Mutations in an antibody Fv against an Ideonella Hpt domain-containing protein

The antibody covers a largely helical surface of an Hpt domain-containing protein from Ideonella. Most of this surface lies along the helix nearest the C terminus, where arginines and a tryptophan sit among small aliphatic residues. Structures and effects on binding are all computational predictions, with no experimental measurement behind them.

Target sequence, possibly one domain of the protein: MRTEALAVLRSLDPAGGSMFVLRVLKTYLGSLDRYLPEILAARGRGDAAALRMVVHSLKSSSLQIGAEPFGQLCAEIERELVALGLDSPGMDQRLATLAVDAQGVRRRVEWTLAEEAAR

Starting Fv: VH: QVQLLESGGKLVKPGGSLRLSCAASGFTFSDYEMIWIRQAPGKGLEWISYIDKKGIVKIYADSLMGRFTISRDNAKNSLYLQMNSLRTEDTAVYYCAREDKDLSSGFVTFIGLAHWGQGTLVTVSS VL: DIVMTQSPLSLPVTPGEPASISCRSSQSYVGFSGHSFLEWYLQKPGQSPQLLIYLTSKRASGVPDRFSGSGSGTDFTLKISRVEAEDAGVYYCMQIDEYPDTFGGGTKVEIK

Computed backbone of the complex, before any changes:
């Protein structure tokens, strides 16, 4: 994840502090909590459209906070779902990788929140 | 007091199976991610598996080669490790540990593994 | 997987003298906060490991201030400013930058 993205978010704070960054990062953690279970549920239902929507949303929000390797993984999975649907070769393994990588991003966002709050 | 107590370690033959348990008390078990670590006799620590609060995300060290399964029962405050196709190199003391959290900032942040069980010995031998 | 290499493997130390333990990662992983998530643990003889340092440089609760951690990129150091007899044991670094988390091989600190 790139420190330049956090600097951009800080620059958008109307008061020049950390409140906007904190709100964006908290919202991102909430998204992970909502969307990761939905990935498993949508896959279990065979709902490719729901899965595409969740992965698209994670891509966008991950890139906004500078989580670029994870955002790129989401972008790859989104393209595969658009092109091949749920029958894309290795899709279950791709979604398992996404869930693992999301936990790594969660750790970093949690620490970034604590660090930003201490500024 | 936070307490973690592993059990189920015993002597098993190669190719056998064994299930380890970790009983948790003194904290709200369902609020914490849990880890298994092992240590072969006279050797270093090896991180082997992770499970999230709801038991949805499970992660394993590559060295396990798909032979182990982590699980939890939040109603029973218990963590489990199912070990299959056991090998002599799986001989170790197995620890459970809790991912500890710092709440002092008003946010939940991970601060490492500050609470470990005492370990349970698994011996895999002919 | 990230491989963590510790040195030295064994470190005999006279009480009251400083000690330094090195940990090197096989790859540099710098997250969006600019911090590497490296931890240090001490395992005293016959005991379970105990957390000393998290986030490369922060002391865990109850850890004396003679312990300090530092480092960036691939190179990390644990320092004990004045070693005491109770500091004997095996020290492990652990990276948590990328799953699966991985321990270093350990450094045995012996008091002469």
């Amino acid at each position: 994840m790139r420190t330049e993205a956090l600097a951009v978010l800080r620059s958008l704070d109307p008061a020049g502090g950390s409140m906007f960054v904190l709100r964006v990062l908290k919202t991102y953690l909430g998204s992970l909590d909502r969307y990761l279970p939905e990935i498993l549920a949508a896959r279990g239902r065979g709902d490719a459209a729901a899965l595409r929507m969740v992965v698209h949303s994670l891509k966008s929000s991950s890139l906004q906070i500078g989580a670029e390797p994870f955002g790129q993984l989401c972008a790859e999975i989104e393209r595969e779902l658009v092109a091949l649907g749920l029958d894309s070769p290795g899709m279950d393994q791709r979604l398992a990788t996404l869930a693992v990588d999301a936990q790594g991003v969660r750790r970093r966002v949690e620490w970034t929140l604590a660090e930003e709050a201490a500024r | 007091q936070v307490q973690l107590l592993e059990s189920g370690g015993k002597l098993v033959k190669p190719g056998g199976s064994l299930r380890l348990s970790c009983a948790a008390s003194g904290f709200t078990f369902s609020d914490y991610e849990m880890i298994w670590i092992r240590q072969a006799p006279g050797k270093g620590l090896e991180w082997i598996s992770y499970i999230d609060k709801k038991g949805i995300v499970k992660i394993y060290a590559d060295s396990l080669m798909g032979r182990f399964t982590i699980s939890r029962d939040n109603a029973k405050n218990s963590l489990y490790l199912q070990m299959n196709s056991l090998r002599t190199e799986d001989t170790a003391v197995y620890y459970c540990a809790r991912e500890d959290k710092d709440l002092s900032s008003g946010f939940v942040t991970f601060i490492g593994l500050a609470h470990w069980g005492q370990g349970t010995l698994v011996t895999v031998s002919s | 997987d990230i491989v963590m290499t510790q040195s030295p493997l064994s470190l005999p130390v006279t009480p009251g003298e400083p000690a330094s333990i090195s940990c090197r990662s096989s790859q540099s992983y710098v997250g969006f906060s600019g911090h590497s998530f490296l931890e240090w643990y001490l395992q005293k003889p016959g005991q379970s490991p105990q957390l000393l340092i998290y986030l490369t440089s922060k002391r865990a609760s109850g850890v004396p201030d003679r312990f300090s951690g530092s480092g960036s990129g691939t190179d990390f150091t644990l320092k004990i400013s004045r070693v005491e007899a109770e500091d004997a044991g095996v020290y492990y670094c652990m990276q948590i930058d990328e799953y699966p988390d991985t321990f270093g091989g350990g450094t045995k600190v012996e008091i002469k």

Numbering is sequential along each chain. Antibody residues are labelled heavy or light, and unlabelled residues belong to the target. Each candidate is made from, and compared with, the best design so far, called the parent.

The first candidate changes light H to N at position 35, in CDR-L1, and the result is a large predicted loss of binding. The histidine hydrogen-bonds to E115 and makes a backbone hydrogen bond with R108. Asparagine may be too short for this site, but the candidate cannot be placed reliably on the target, so the cause is uncertain.

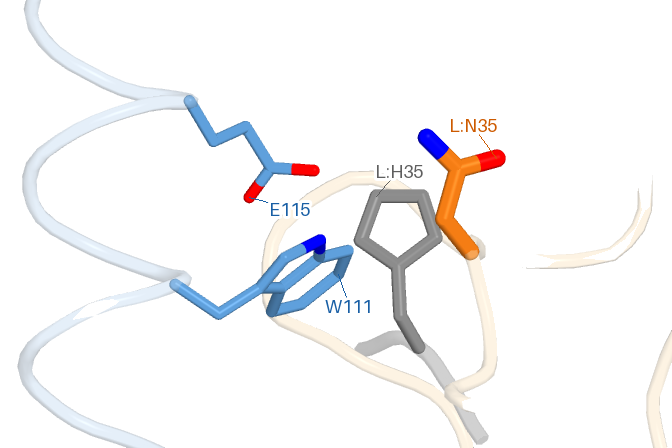
Light H to N at position 35 near W111 and E115, with the old side chain gray, the new one orange and target residues blue. These views use one predicted model apiece and draw its polar contacts as dashes; the text counts only contacts that most of the models share.

Heavy V to E at position 108, in CDR-H3, is predicted to impair binding severely. The valine only grazes the target's E110. No dependable complex emerges with glutamate, and repulsion between neighboring carboxylates is a plausible reason.

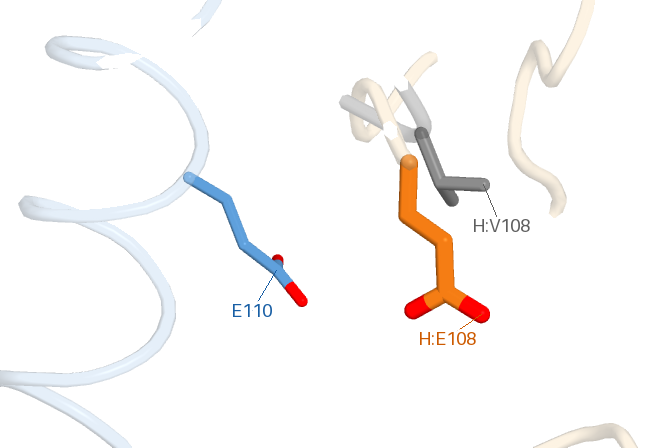
Heavy V to E at position 108, beside the target's E110.

The next candidate combines light V to I at position 30, F to S at position 37 and D to Q at position 101. Computed binding goes down sharply. Light V30 has no stable contact, but light F37 lies against R107, R108 and W111, and light D101 forms a salt bridge with R107. Removing both the ring and the charge probably matters, although the binding mode is unresolved.

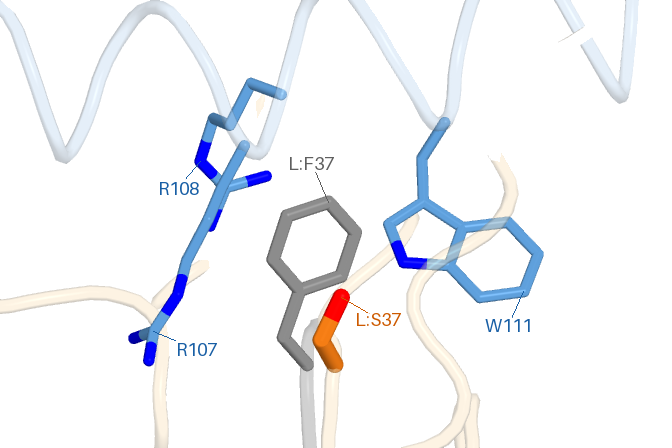
Light F to S at position 37, overlaid on the parent's pose with R107, R108 and W111.

Heavy F to Y at position 110, with light F to I at position 32 and I to A at position 96, is predicted to improve binding. Heavy Y110 still rests on R107. Light I32 gives up the phenylalanine's contacts with M1 and R2 and reaches L6 and A67, while staying against R108, V109 and T112. Light A96 keeps the backbone hydrogen bond with R107 but no longer packs there. A branched aliphatic side chain may suit the nonpolar patch around L6, though no single mutation can be credited. All three pass into the new parent.

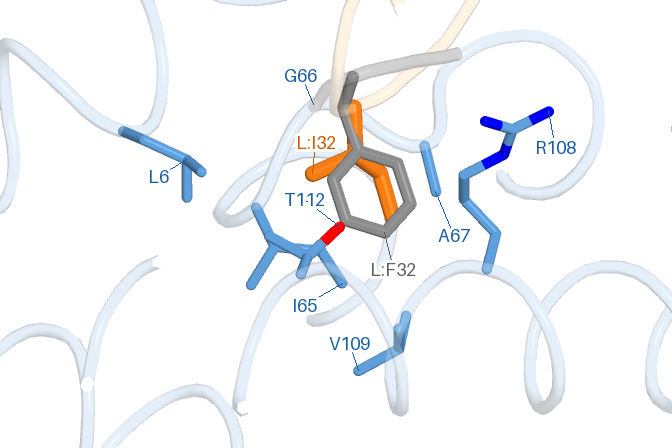
Light F to I at position 32, among L6, A67, R108, V109 and T112.

Changing heavy I to E at position 56, heavy Y to W at position 110 and light Y to V at position 29 brings a large predicted loss. In the parent, heavy I56 brushes L40, heavy Y110 contacts R107, and light Y29 packs and hydrogen-bonds with R108. The candidate's placement is uncertain. Charge beside a leucine, crowding by tryptophan or loss of the light-chain tyrosine could each contribute.

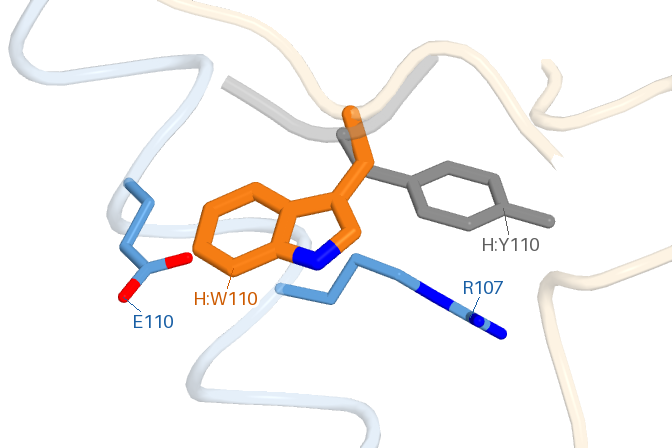
Heavy Y to W at position 110, overlaid on the parent's pose with R107 and E110.

With heavy V to G at position 57, heavy Y to L at position 110 and light I to V at position 32, computed binding falls steeply. Heavy V57 normally covers A99 and Q103. Each mutation shrinks a contacting side chain, so lost packing is a reasonable inference, but there is no trustworthy complex in which to check it.

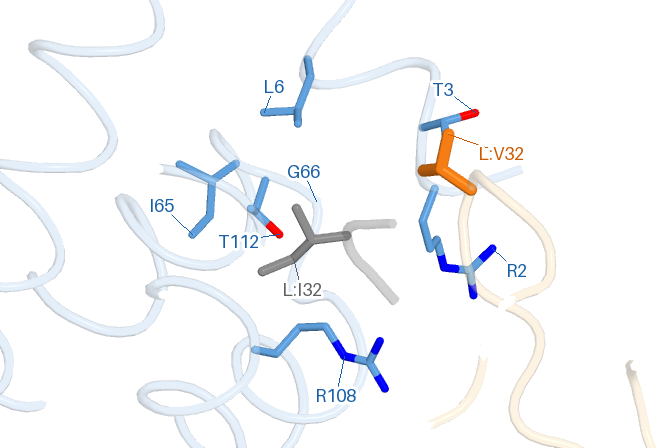
Light I to V at position 32, overlaid on the parent's pose near L6, I65, R108 and T112.

Heavy V to K at position 108 gives a predicted gain. The valine by now sits against the target's E110, whereas lysine barely reaches it and forms no salt bridge. Elsewhere, heavy Y50 comes against Q103. Direct contacts explain little, but longer-range attraction to E110 would fit both this result and the earlier loss with glutamate. The lysine is carried forward.

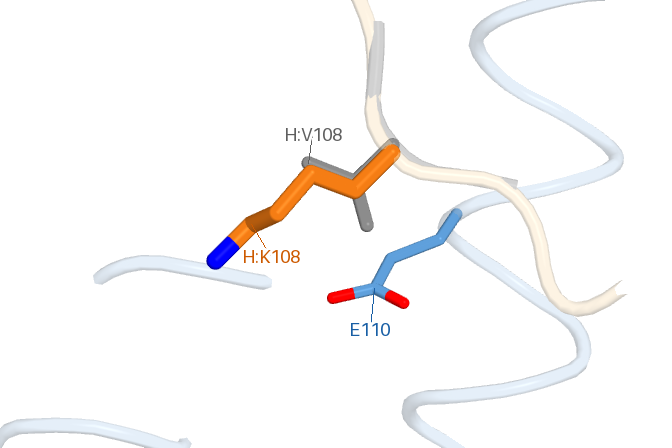
Heavy V to K at position 108, beside the target's E110.

Light I to L at position 32 leaves computed binding essentially unchanged. Leucine keeps A67 and R108, and trades T112 for packing and a backbone hydrogen bond with M1. Light Y54 also meets W111. The exchanges appear to balance, and the parent keeps isoleucine.

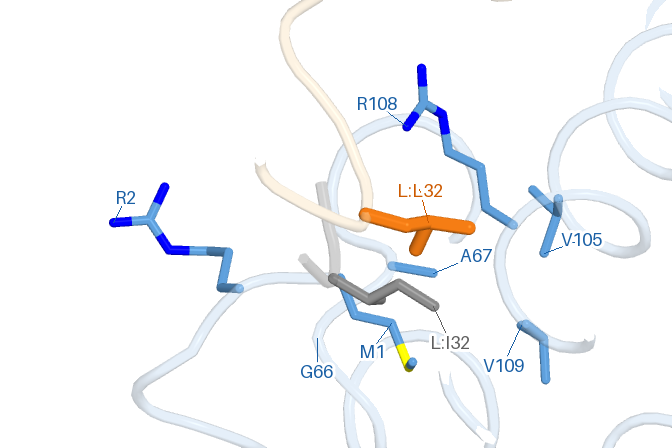
Light I to L at position 32, near M1, A67 and R108.

A predicted loss follows heavy S to N at position 105 together with light Y to W at position 29 and F to L at position 37. The heavy residue loses its marginal contact with A114. Light W29 lacks the tyrosine's hydrogen bond and hardly meets R108, while light L37 retains R107 and W111 but not R108. Weaker enclosure of R108 is the likely cost, despite a new contact between light Y54 and W111.

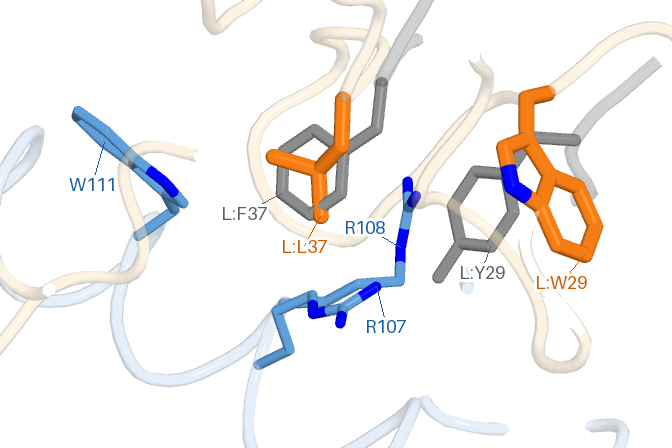
Light F to L at position 37 and Y to W at position 29, with R107, R108 and W111.

Light G to F at position 34 and F to R at position 37 are together predicted to impair binding greatly. The glycine has no lasting target contact, and the candidate finds no well-defined position. Arginine would put positive charge beside R107 and R108, and replacing glycine might also strain CDR-L1.

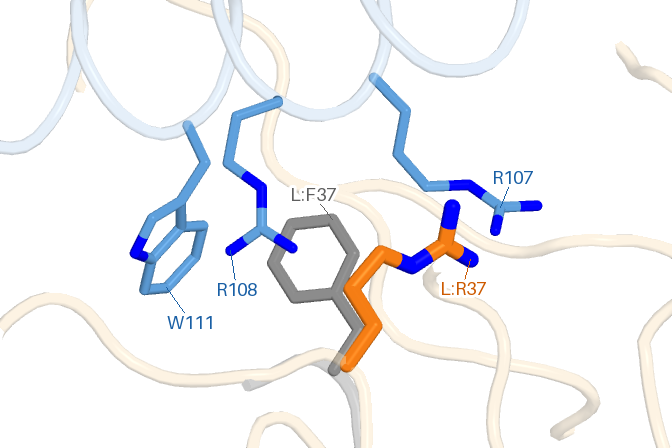
Light F to R at position 37, overlaid on the parent's pose with R107, R108 and W111.

For light G to Y at position 31 with Y to Q at position 99, computed binding goes down. The new tyrosine adds packing against R108, but light Y29 loses its hydrogen bond there. In CDR-L3, light Y99 had spanned Q103, G104 and R107 and hydrogen-bonded to R107, whereas glutamine contacts only V100 and Q103. Letting go of R107 may outweigh the added packing.

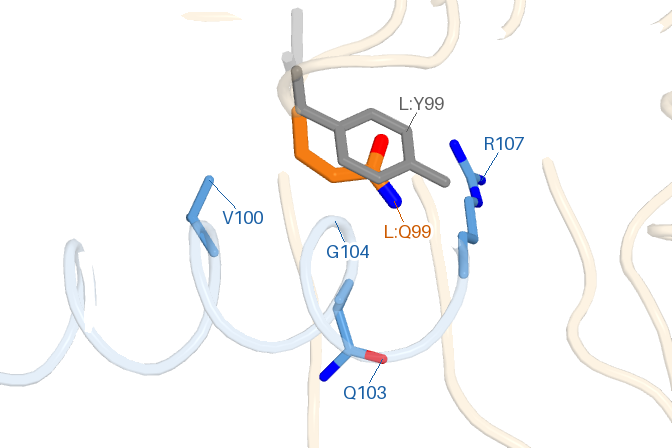
Light Y to Q at position 99, with V100, Q103, G104 and R107.

Pairing light S to N at position 33 with Y to V at position 99 produces a large predicted loss. Asparagine preserves the serine's hydrogen bond to R108 and adds one to T112. Valine, however, reaches only V100, and heavy V57 comes away from A99 and Q103. This again suggests that light position 99 needs the tyrosine's reach toward R107.

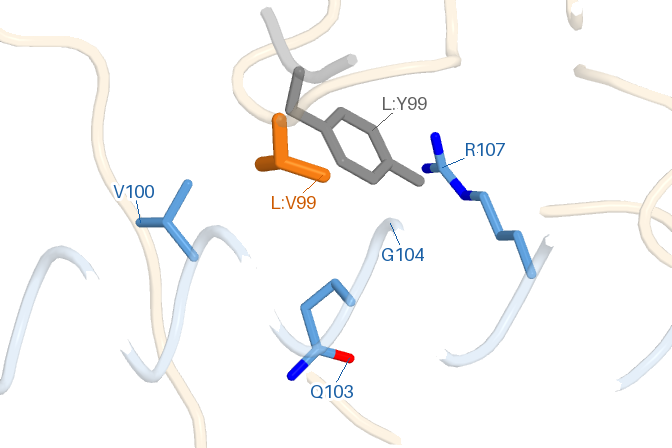
Light Y to V at position 99, with V100, Q103, G104 and R107.

Heavy Y to N at position 50, light S to L at position 33 and light D to G at position 101 send computed binding far down. The mutations remove, respectively, packing and hydrogen bonding with Q103, a hydrogen bond to R108, and a salt bridge with R107. Light L33 merely skims E115, and light H35 loses its hydrogen bonds. New contacts elsewhere, including a backbone hydrogen bond between light D97 and R108, apparently fail to compensate.

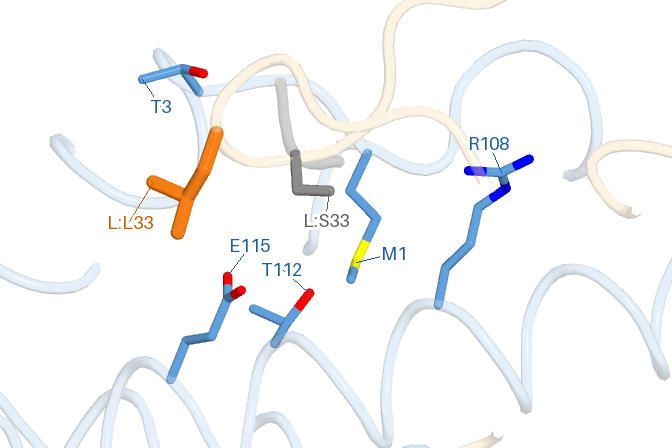
Light S to L at position 33, near R108, T112 and E115.

Heavy I to L at position 56 with light H to K at position 35 is predicted to improve binding. Where isoleucine only brushed L40, leucine settles against L36, P37 and L40. Lysine keeps the backbone hydrogen bond with R108 but loses the contacts with E115, which therefore seem dispensable. Heavy K53 also moves near the like-charged R106. Fuller hydrophobic packing may explain the gain, although the mutations are not tested separately. Both are retained.

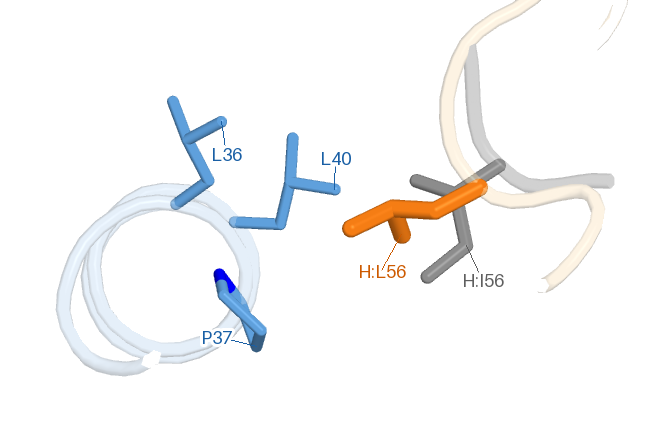
Heavy I to L at position 56, with L36, P37 and L40.

This candidate is the best overall, with a confidently modelled interface and a large predicted gain over the start. It carries heavy L56, K108 and Y110 and light I32, K35 and A96.

Final Fv: VH: QVQLLESGGKLVKPGGSLRLSCAASGFTFSDYEMIWIRQAPGKGLEWISYIDKKGLVKIYADSLMGRFTISRDNAKNSLYLQMNSLRTEDTAVYYCAREDKDLSSGFKTYIGLAHWGQGTLVTVSS VL: DIVMTQSPLSLPVTPGEPASISCRSSQSYVGISGKSFLEWYLQKPGQSPQLLIYLTSKRASGVPDRFSGSGSGTDFTLKISRVEAEDAGVYYCMQADEYPDTFGGGTKVEIK

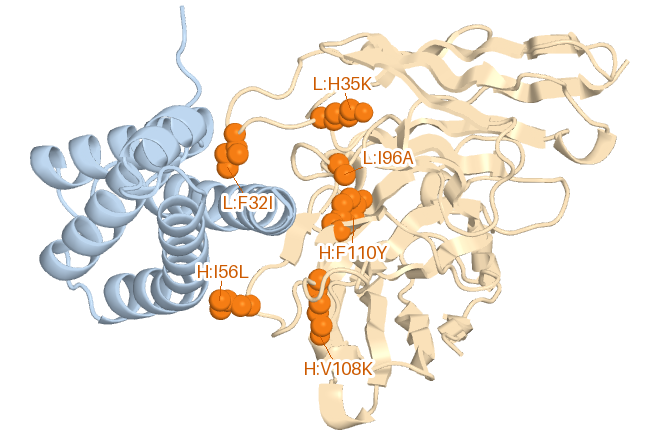
The final complex, with the target pale blue, the antibody pale orange and side chains that differ from the start as orange spheres.

The predictions favor a binder that surrounds the target's arginines with acidic and aromatic side chains. Heavy E99 and light D101 pair with R107, light D97 with R108, and heavy E33 with R106. Light Y29, F37 and Y99 and heavy Y110 supply rings against R107 or R108, heavy Y50 holds Q103, and light F37, L55 and K58 cover W111. At the edges, the favored choices are leucine at heavy 56, isoleucine or leucine at light 32, and lysine at heavy 108 and light 35. The predictions argue against an acid near the target's E110 and against asparagine at light 35. They also discourage replacing light Y29, F37, Y99 or D101, although that evidence comes from combined mutations.